# Refining a nanobody against a DUF7768 protein

The target is a DUF7768 domain-containing protein from Bacillota.

Target sequence, possibly a single domain: MQDRKLIYIASPLKGDIERNIRRATGYCRYVYAQGGIPLAPHVIFTQFLEDGIPADREAGRAMGLTLLAKCQELWAFGEPVSEGMKAEIAAAEAKGIKVRRFNNRCEPLEM

Starting nanobody, numbered sequentially along the chain: EVQLVESGGGLVQPGGSLTLSCAASGSTSNIFDMAWYRQAPGKKRELVAGIGFFDITDYMDSVKGRFTISRDNAKNSVYLQMNSLRAEDTAVYYCAARTVGIDPNDYYWGQGTLVTVSS

The two are predicted to dock like this:
Amino acid sequence: MQDRKLIYIASPLKGDIERNIRRATGYCRYVYAQGGIPLAPHVIFTQFLEDGIPADREAGRAMGLTLLAKCQELWAFGEPVSEGMKAEIAAAEAKGIKVRRFNNRCEPLEM
Amino acid sequence: EVQLVESGGGLVQPGGSLTLSCAASGSTSNIFDMAWYRQAPGKKRELVAGIGFFDITDYMDSVKGRFTISRDNAKNSVYLQMNSLRAEDTAVYYCAARTVGIDPNDYYWGQGTLVTVSS
């Protein structure tokens, strides 16, 4: 009877990319522990896309939004919300996808 | 339930070092995050250092480079190595643990250990 929700993970990538990927992996583990199926496309996209190439950056953004549209919720981690995260949150809200916000220690932020 | 017991507090001169320890007991298998907080008289309790999934650590800015948090999962213990102590580090230090569960605010707290940095 228990169907796990598919949860899109939004979190920072730019800056210290390796640390940000490790944090995102931790967010995935947290979502899993809370009963969800974590989807962190920005982490996977680093395996074959280069952020310094404008076409790759746009492809990652577009593919991420396509995947978001298939998720039941978006969970955004980290403060402040980055520009990329703002775009994802806005897209989720426009589609009626529930948005939840957390700091980088997986603590819920007040609405 | 999780019980946390801190030790290692005391009086130390500026520039000195202390190691705080926190031992967790009880239902510890679901602990994912442990942290040290501190509260000075008249101040709000503040996060000093935390250690979460995959031993990812975070520090408040004023202690970065001076304090090190570490965890020994075999002993269910977390440590705070405090070096280059300053008068501003004087506070009661609290160990905290968070467990994975339905309630994301399942925090457990120790009773605190006093650290005094004074000449």

Every structure and binding outcome here comes from prediction, and none is measured.

1. What does D33S+G101H do to the starting design? The binder's Asp33 forms a salt bridge with target Arg105, while its Gly101 just grazes target Gln34. The variant is predicted to bind far more weakly and is discarded. It has no reliable placement on the target, so its contacts cannot be read. Losing the charge pair is a plausible cause, though the bulky histidine may contribute.

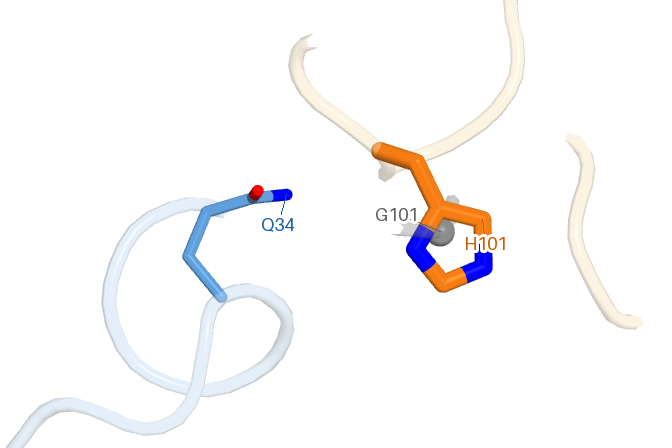
G101H beside target Gln34, with the old residue in gray, the new side chain in orange and the target in blue. Each close-up shows one of several predicted models, with close polar atoms joined by dashes; the discussion ignores those that don't recur across predictions.

2. How does T57E+R98P fare? Binder Thr57 makes a backbone hydrogen bond to target Arg19. Binder Arg98 hydrogen-bonds to the backbone of target Arg105 and Cys106 and rests against Glu107, despite the like charge of Arg105 nearby. Predicted binding is greatly reduced, and no dependable pose emerges. Proline cannot donate arginine's hydrogen bonds and may also distort the CDR3 loop.

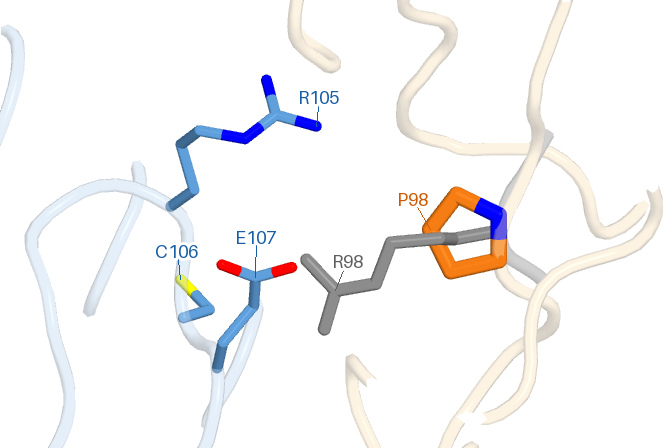
R98P with target Arg105, Cys106 and Glu107, the two designs superimposed.

3. What happens with F54W+I56E in CDR2? Binder Phe54 lies against target Thr25, Gly26 and Arg29 and makes a backbone hydrogen bond to Arg22, while binder Ile56 leans on target Arg22 and Arg23. This variant is predicted to bind much more weakly, and its position is uncertain. Glutamate near arginines looks attractive, but arginine also has a hydrocarbon stem, which may suit isoleucine better. Tryptophan could also be too large to lie against the helix.

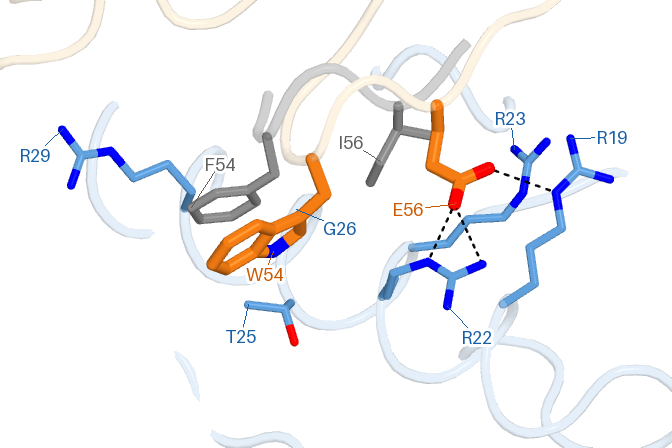
F54W+I56E with target Arg22, Arg23, Thr25, Gly26 and Arg29.

4. Where does F53D+I56Y lead? Binder Phe53 sits against target Arg29 and Tyr30, and binder Ile56 against target Arg22 and Arg23. Predicted binding falls steeply, leaving no trustworthy contacts to inspect. Aspartate offers a complementary charge but gives up the ring's broad surface, and tyrosine may fit poorly in the space of a compact isoleucine.

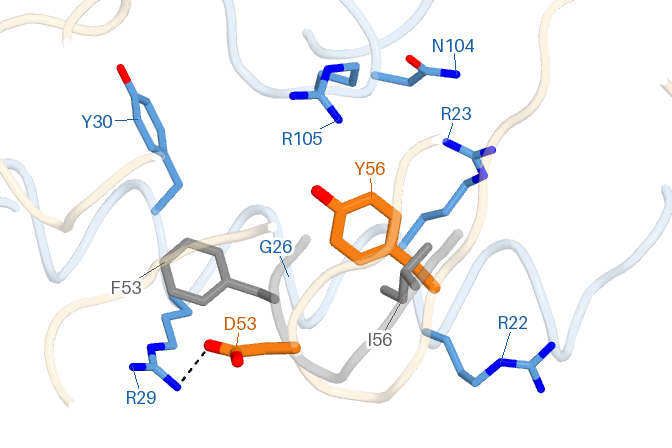
F53D+I56Y with target Arg22, Arg23, Arg29 and Tyr30.

5. What about D33A+G50Q? Both binder positions face target Arg105, which Asp33 holds in a salt bridge and Gly50 scarcely reaches. Predicted binding is reduced, and the pose is unclear. A neutral glutamine nearby probably cannot make up for the missing carboxylate, and it may crowd the site.

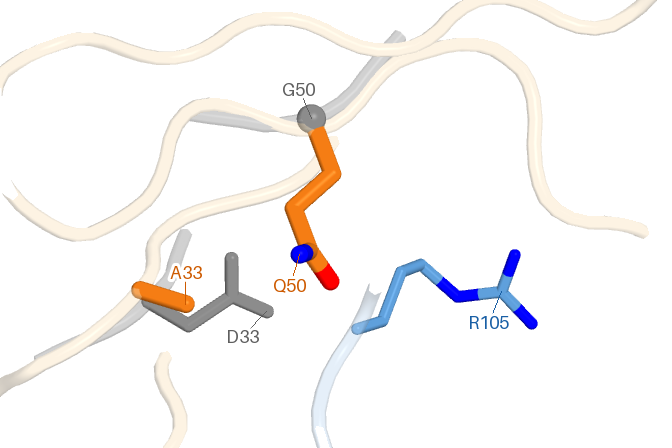
D33A+G50Q around target Arg105.

6. How does G50Q+T57Q behave, with Asp33 left intact? Binder Gly50 only brushes target Arg105, and binder Thr57 has its backbone hydrogen bond to target Arg19. The variant is predicted to bind more weakly and lacks a convincing pose. Since a backbone bond can survive a change of side chain, suspicion falls on the added bulk at position 50, though G50Q is not tested alone.

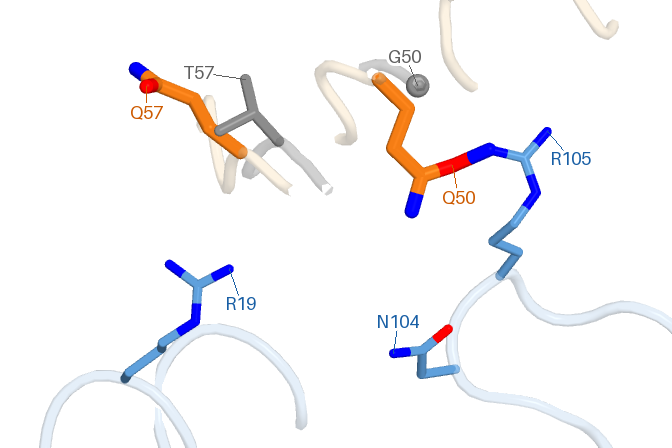
G50Q+T57Q with target Arg19, Asn104 and Arg105.

7. What follows from F53E+Y107L? The binder's Phe53 contacts target Arg29 and Tyr30, and its Tyr107 hydrogen-bonds to the target's Glu107. Predicted binding is sharply reduced, with no credible arrangement of the complex. Glutamate lacks the ring's packing surface and leucine lacks a hydroxyl, so either loss could be responsible.

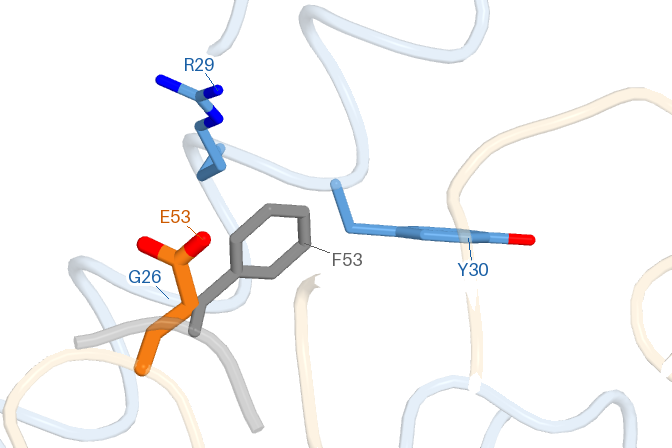
F53E with target Gly26, Arg29 and Tyr30.

8. Does G50Y+D58N help or hurt? Binder Gly50 lies at the edge of target Arg105, while binder Asp58 forms salt bridges with target Arg19 and Arg23. The variant is predicted to bind far more weakly and cannot be placed reliably. Asparagine keeps aspartate's shape without its charge, which suggests that the charge matters, but a tyrosine ring in place of glycine could be just as disruptive.

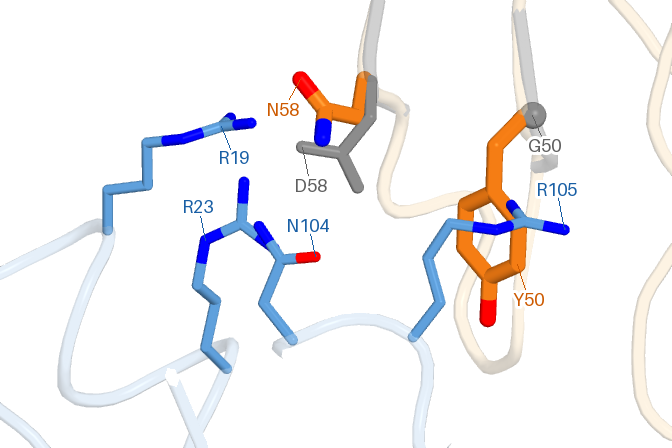
G50Y+D58N with target Arg19, Arg23 and Arg105, the two designs superimposed.

9. What is the effect of D58Y+Y107H? Binder Asp58 pairs with target Arg19 and Arg23, and binder Tyr107 bonds to target Glu107. A large drop in predicted binding follows, and the pose is unresolved. Tyrosine cannot reproduce the salt bridges, and the shorter histidine may not reach the target's glutamate.

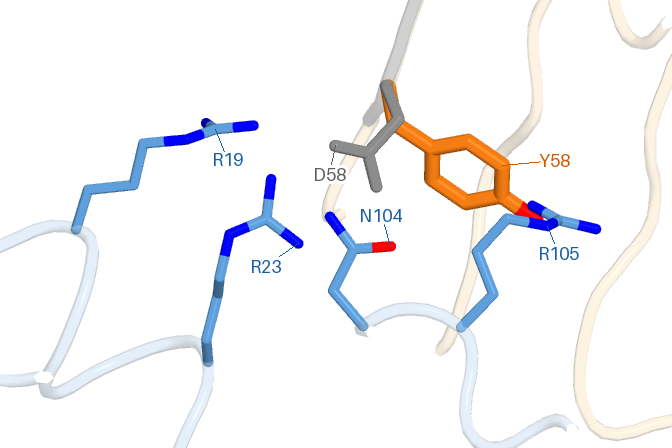
D58Y with target Arg19, Arg23 and Arg105, the two designs overlaid.

10. What if both replacements stay hydrophobic, as in F53W+I56V? Binder Phe53 rests on target Arg29 and Tyr30, and binder Ile56 on target Arg22 and Arg23. Predicted binding is reduced. Val56 keeps both arginine contacts, but Trp53 retains only Arg29, and the neighboring binder Phe54 loses its own contact with that arginine. The larger ring may shift the loop, suggesting that shape matters as well as hydrophobicity.

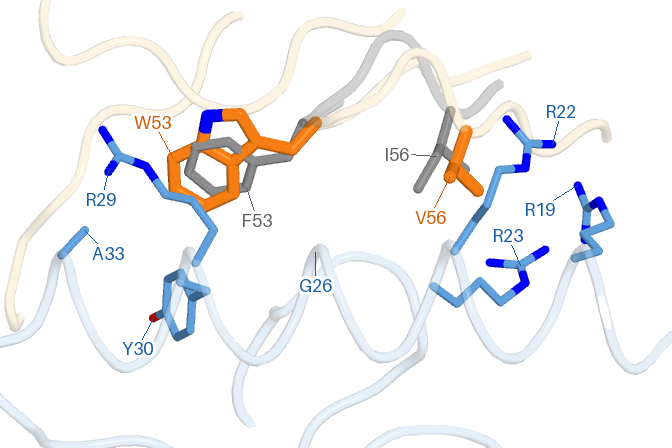
F53W+I56V with target Arg22, Arg23, Arg29 and Tyr30.

11. How does F32M+D58S compare? Binder Phe32, in CDR1, lies against target Tyr30, and binder Asp58 bridges target Arg19 and Arg23. The variant is predicted to bind much more weakly, with no well-defined pose. Serine removes a negative charge from a positive patch, a likely cost, while flexible methionine may be a poor substitute for the ring.

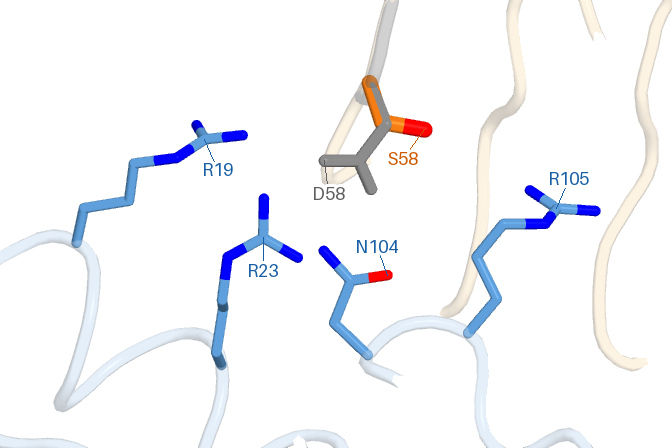
D58S with target Arg19, Arg23 and Arg105, the two designs superimposed.

12. What comes of I56W+Y107R? Binder Ile56 nestles against target Arg22 and Arg23, and binder Tyr107 hydrogen-bonds to target Glu107. Predicted binding is greatly reduced, and the new contacts are uncertain. Tryptophan may overfill position 56. Arginine could in principle pair with the glutamate, but it also brings positive charge toward an arginine-rich surface.

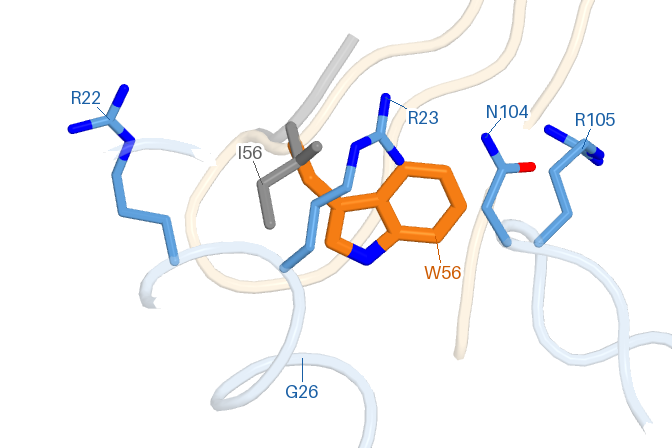
I56W with target Arg22, Arg23 and Gly26.

13. Which way does D55Y+D58T move the design? Binder Asp55 hardly meets target Arg22, whereas binder Asp58 has salt bridges to target Arg19 and Arg23. This variant is predicted to bind far more weakly and has no dependable placement. Removing both acids probably leaves CDR2 less suited to the positively charged helix.

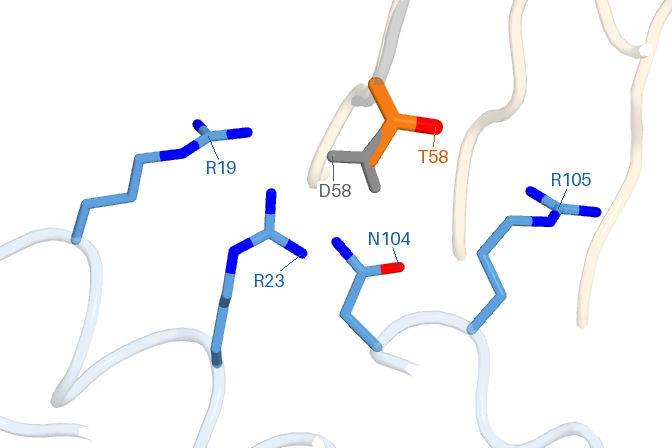
D58T with target Arg19, Arg23 and Arg105, the two designs overlaid.

14. And what of F53M+I56E? Binder Phe53 covers target Arg29 and Tyr30, and binder Ile56 touches target Arg22 and Arg23. Predicted binding is reduced, again without a reliable pose. Methionine may only partly mimic the ring, and glutamate may sacrifice nonpolar packing. No replacement has been kept, so the starting nanobody is still the best design so far.

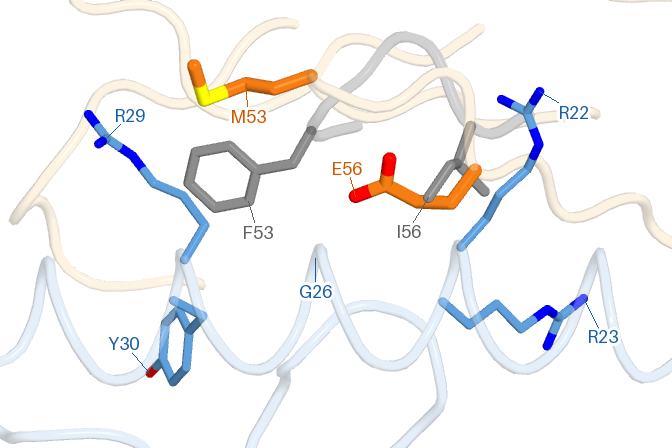
F53M+I56E with target Arg22, Arg23, Arg29 and Tyr30.

15. What does I102P+D103G do in CDR3? Neither Ile102 nor Asp103 of the binder has a consistent contact with the target. The variant is predicted to bind far more tightly and becomes the best design so far. Gly103 makes a backbone hydrogen bond to target Gln34, and Pro102 grazes target Ala33 and Gln34. Binder Val100 gains packing against target Tyr30 and Gln34, as does binder Phe32 against target Arg29. In exchange, binder Phe53, Phe54 and Asp58 lose their respective interactions with target Tyr30, Arg29 and Arg19. Proline followed by glycine often favors a turn, so the pair may reshape the loop toward Gln34, though their separate contributions are unknown.

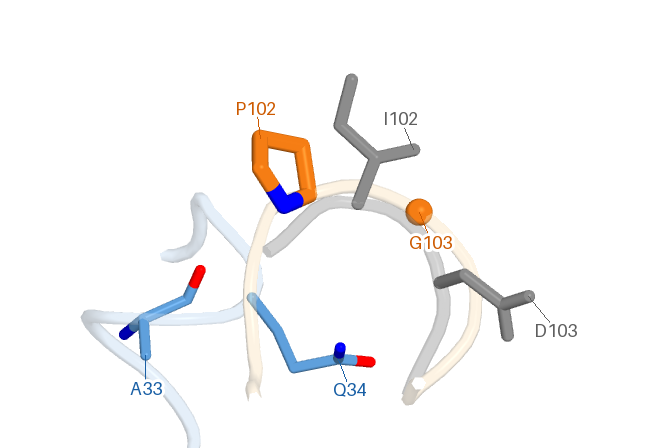
I102P+D103G with target Ala33 and Gln34, the two designs superimposed.

16. With that pair carried forward, how does I56T+D58G fare? Binder Ile56 still leans on target Arg22 and Arg23. Binder Asp58 now forms a salt bridge with target Arg23, hydrogen-bonds to Asn104 and touches Arg105. Predicted binding is sharply reduced, no clear pose remains, and the variant is dropped. Glycine has no side chain to make those interactions, and polar threonine may pack less well than isoleucine.

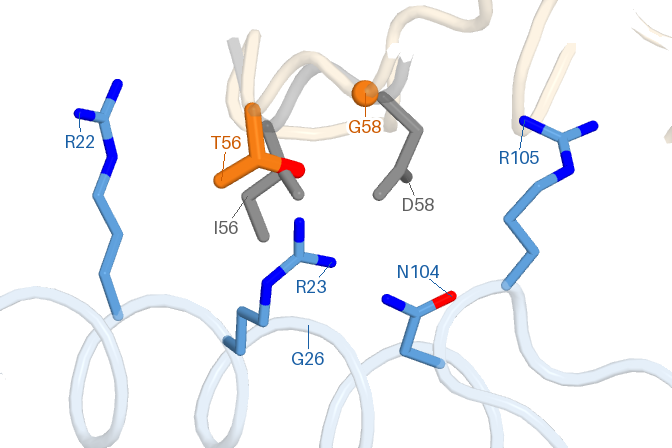
I56T+D58G with target Arg22, Arg23, Asn104 and Arg105, the two designs overlaid.

17. What happens when G52M+G101T is added to the best design so far? Binder Gly52 has no regular partner on the target, while binder Gly101 makes a backbone hydrogen bond to target Gln34. Predicted binding is improved, and both replacements are kept. Met52 lies against target Arg105, Thr101 preserves the backbone bond, and binder Pro102 now settles against target Gln34. Methionine may supply nonpolar surface for the arginine's stem and threonine may steady the loop, but neither can be credited alone.

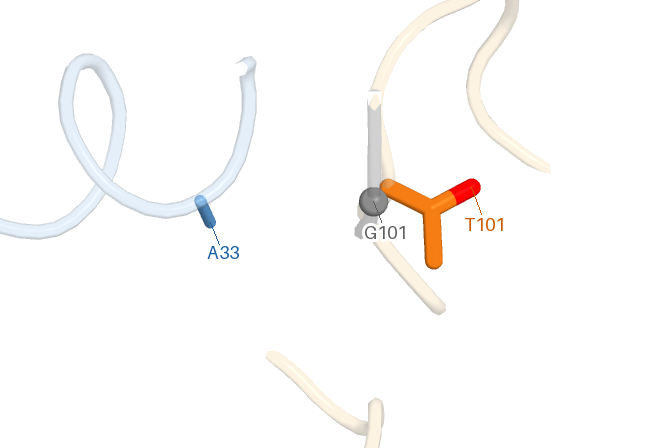
G101T beside target Ala33.

The best design overall carries G52M+G101T+I102P+D103G. It is predicted to bind far more tightly than the starting nanobody, with moderate confidence in the modelled interface.

Final sequence: EVQLVESGGGLVQPGGSLTLSCAASGSTSNIFDMAWYRQAPGKKRELVAGIMFFDITDYMDSVKGRFTISRDNAKNSVYLQMNSLRAEDTAVYYCAARTVTPGPNDYYWGQGTLVTVSS

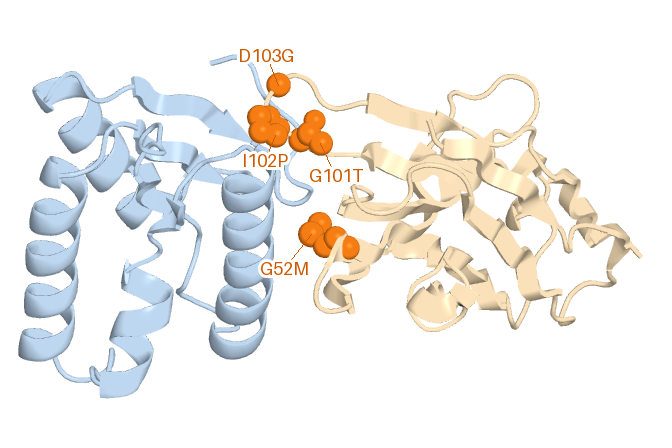
The whole final complex, with the target in pale blue, the binder in pale orange and the side chains that differ from the start as orange spheres.

What does this target want from a binder? The predictions favor hydrophobic side chains along its arginine-rich helix: aromatic Phe32, Phe53 and Phe54 against the target's Thr25, Gly26, Arg29 and Tyr30, and compact Ile56 against its Arg22 and Arg23. They favor acids at particular sites, with binder Asp33 and Asp58 pairing with target Arg105 and Arg23, respectively. Binder Leu47 and Met52 add nonpolar packing around target Arg105, while binder Arg98 donates hydrogen bonds to the backbone there.

In CDR3, the predictions favor a loop fitted around target Gln34. The binder's Val100 and Pro102 provide packing, its Thr101 and Gly103 make backbone hydrogen bonds, and its Asn105 bonds to both Tyr30 and Gln34 of the target.

Because every variant combines two replacements, the cautions about single positions are inferences. The predictions argue against removing the binder's acids at 33 and 58, enlarging Gly50, putting proline at 98, or trading Phe53 and Ile56 for larger rings or acidic side chains. Even on this positive surface, they favor keeping a well-fitted hydrophobic contact over replacing it with a negative charge.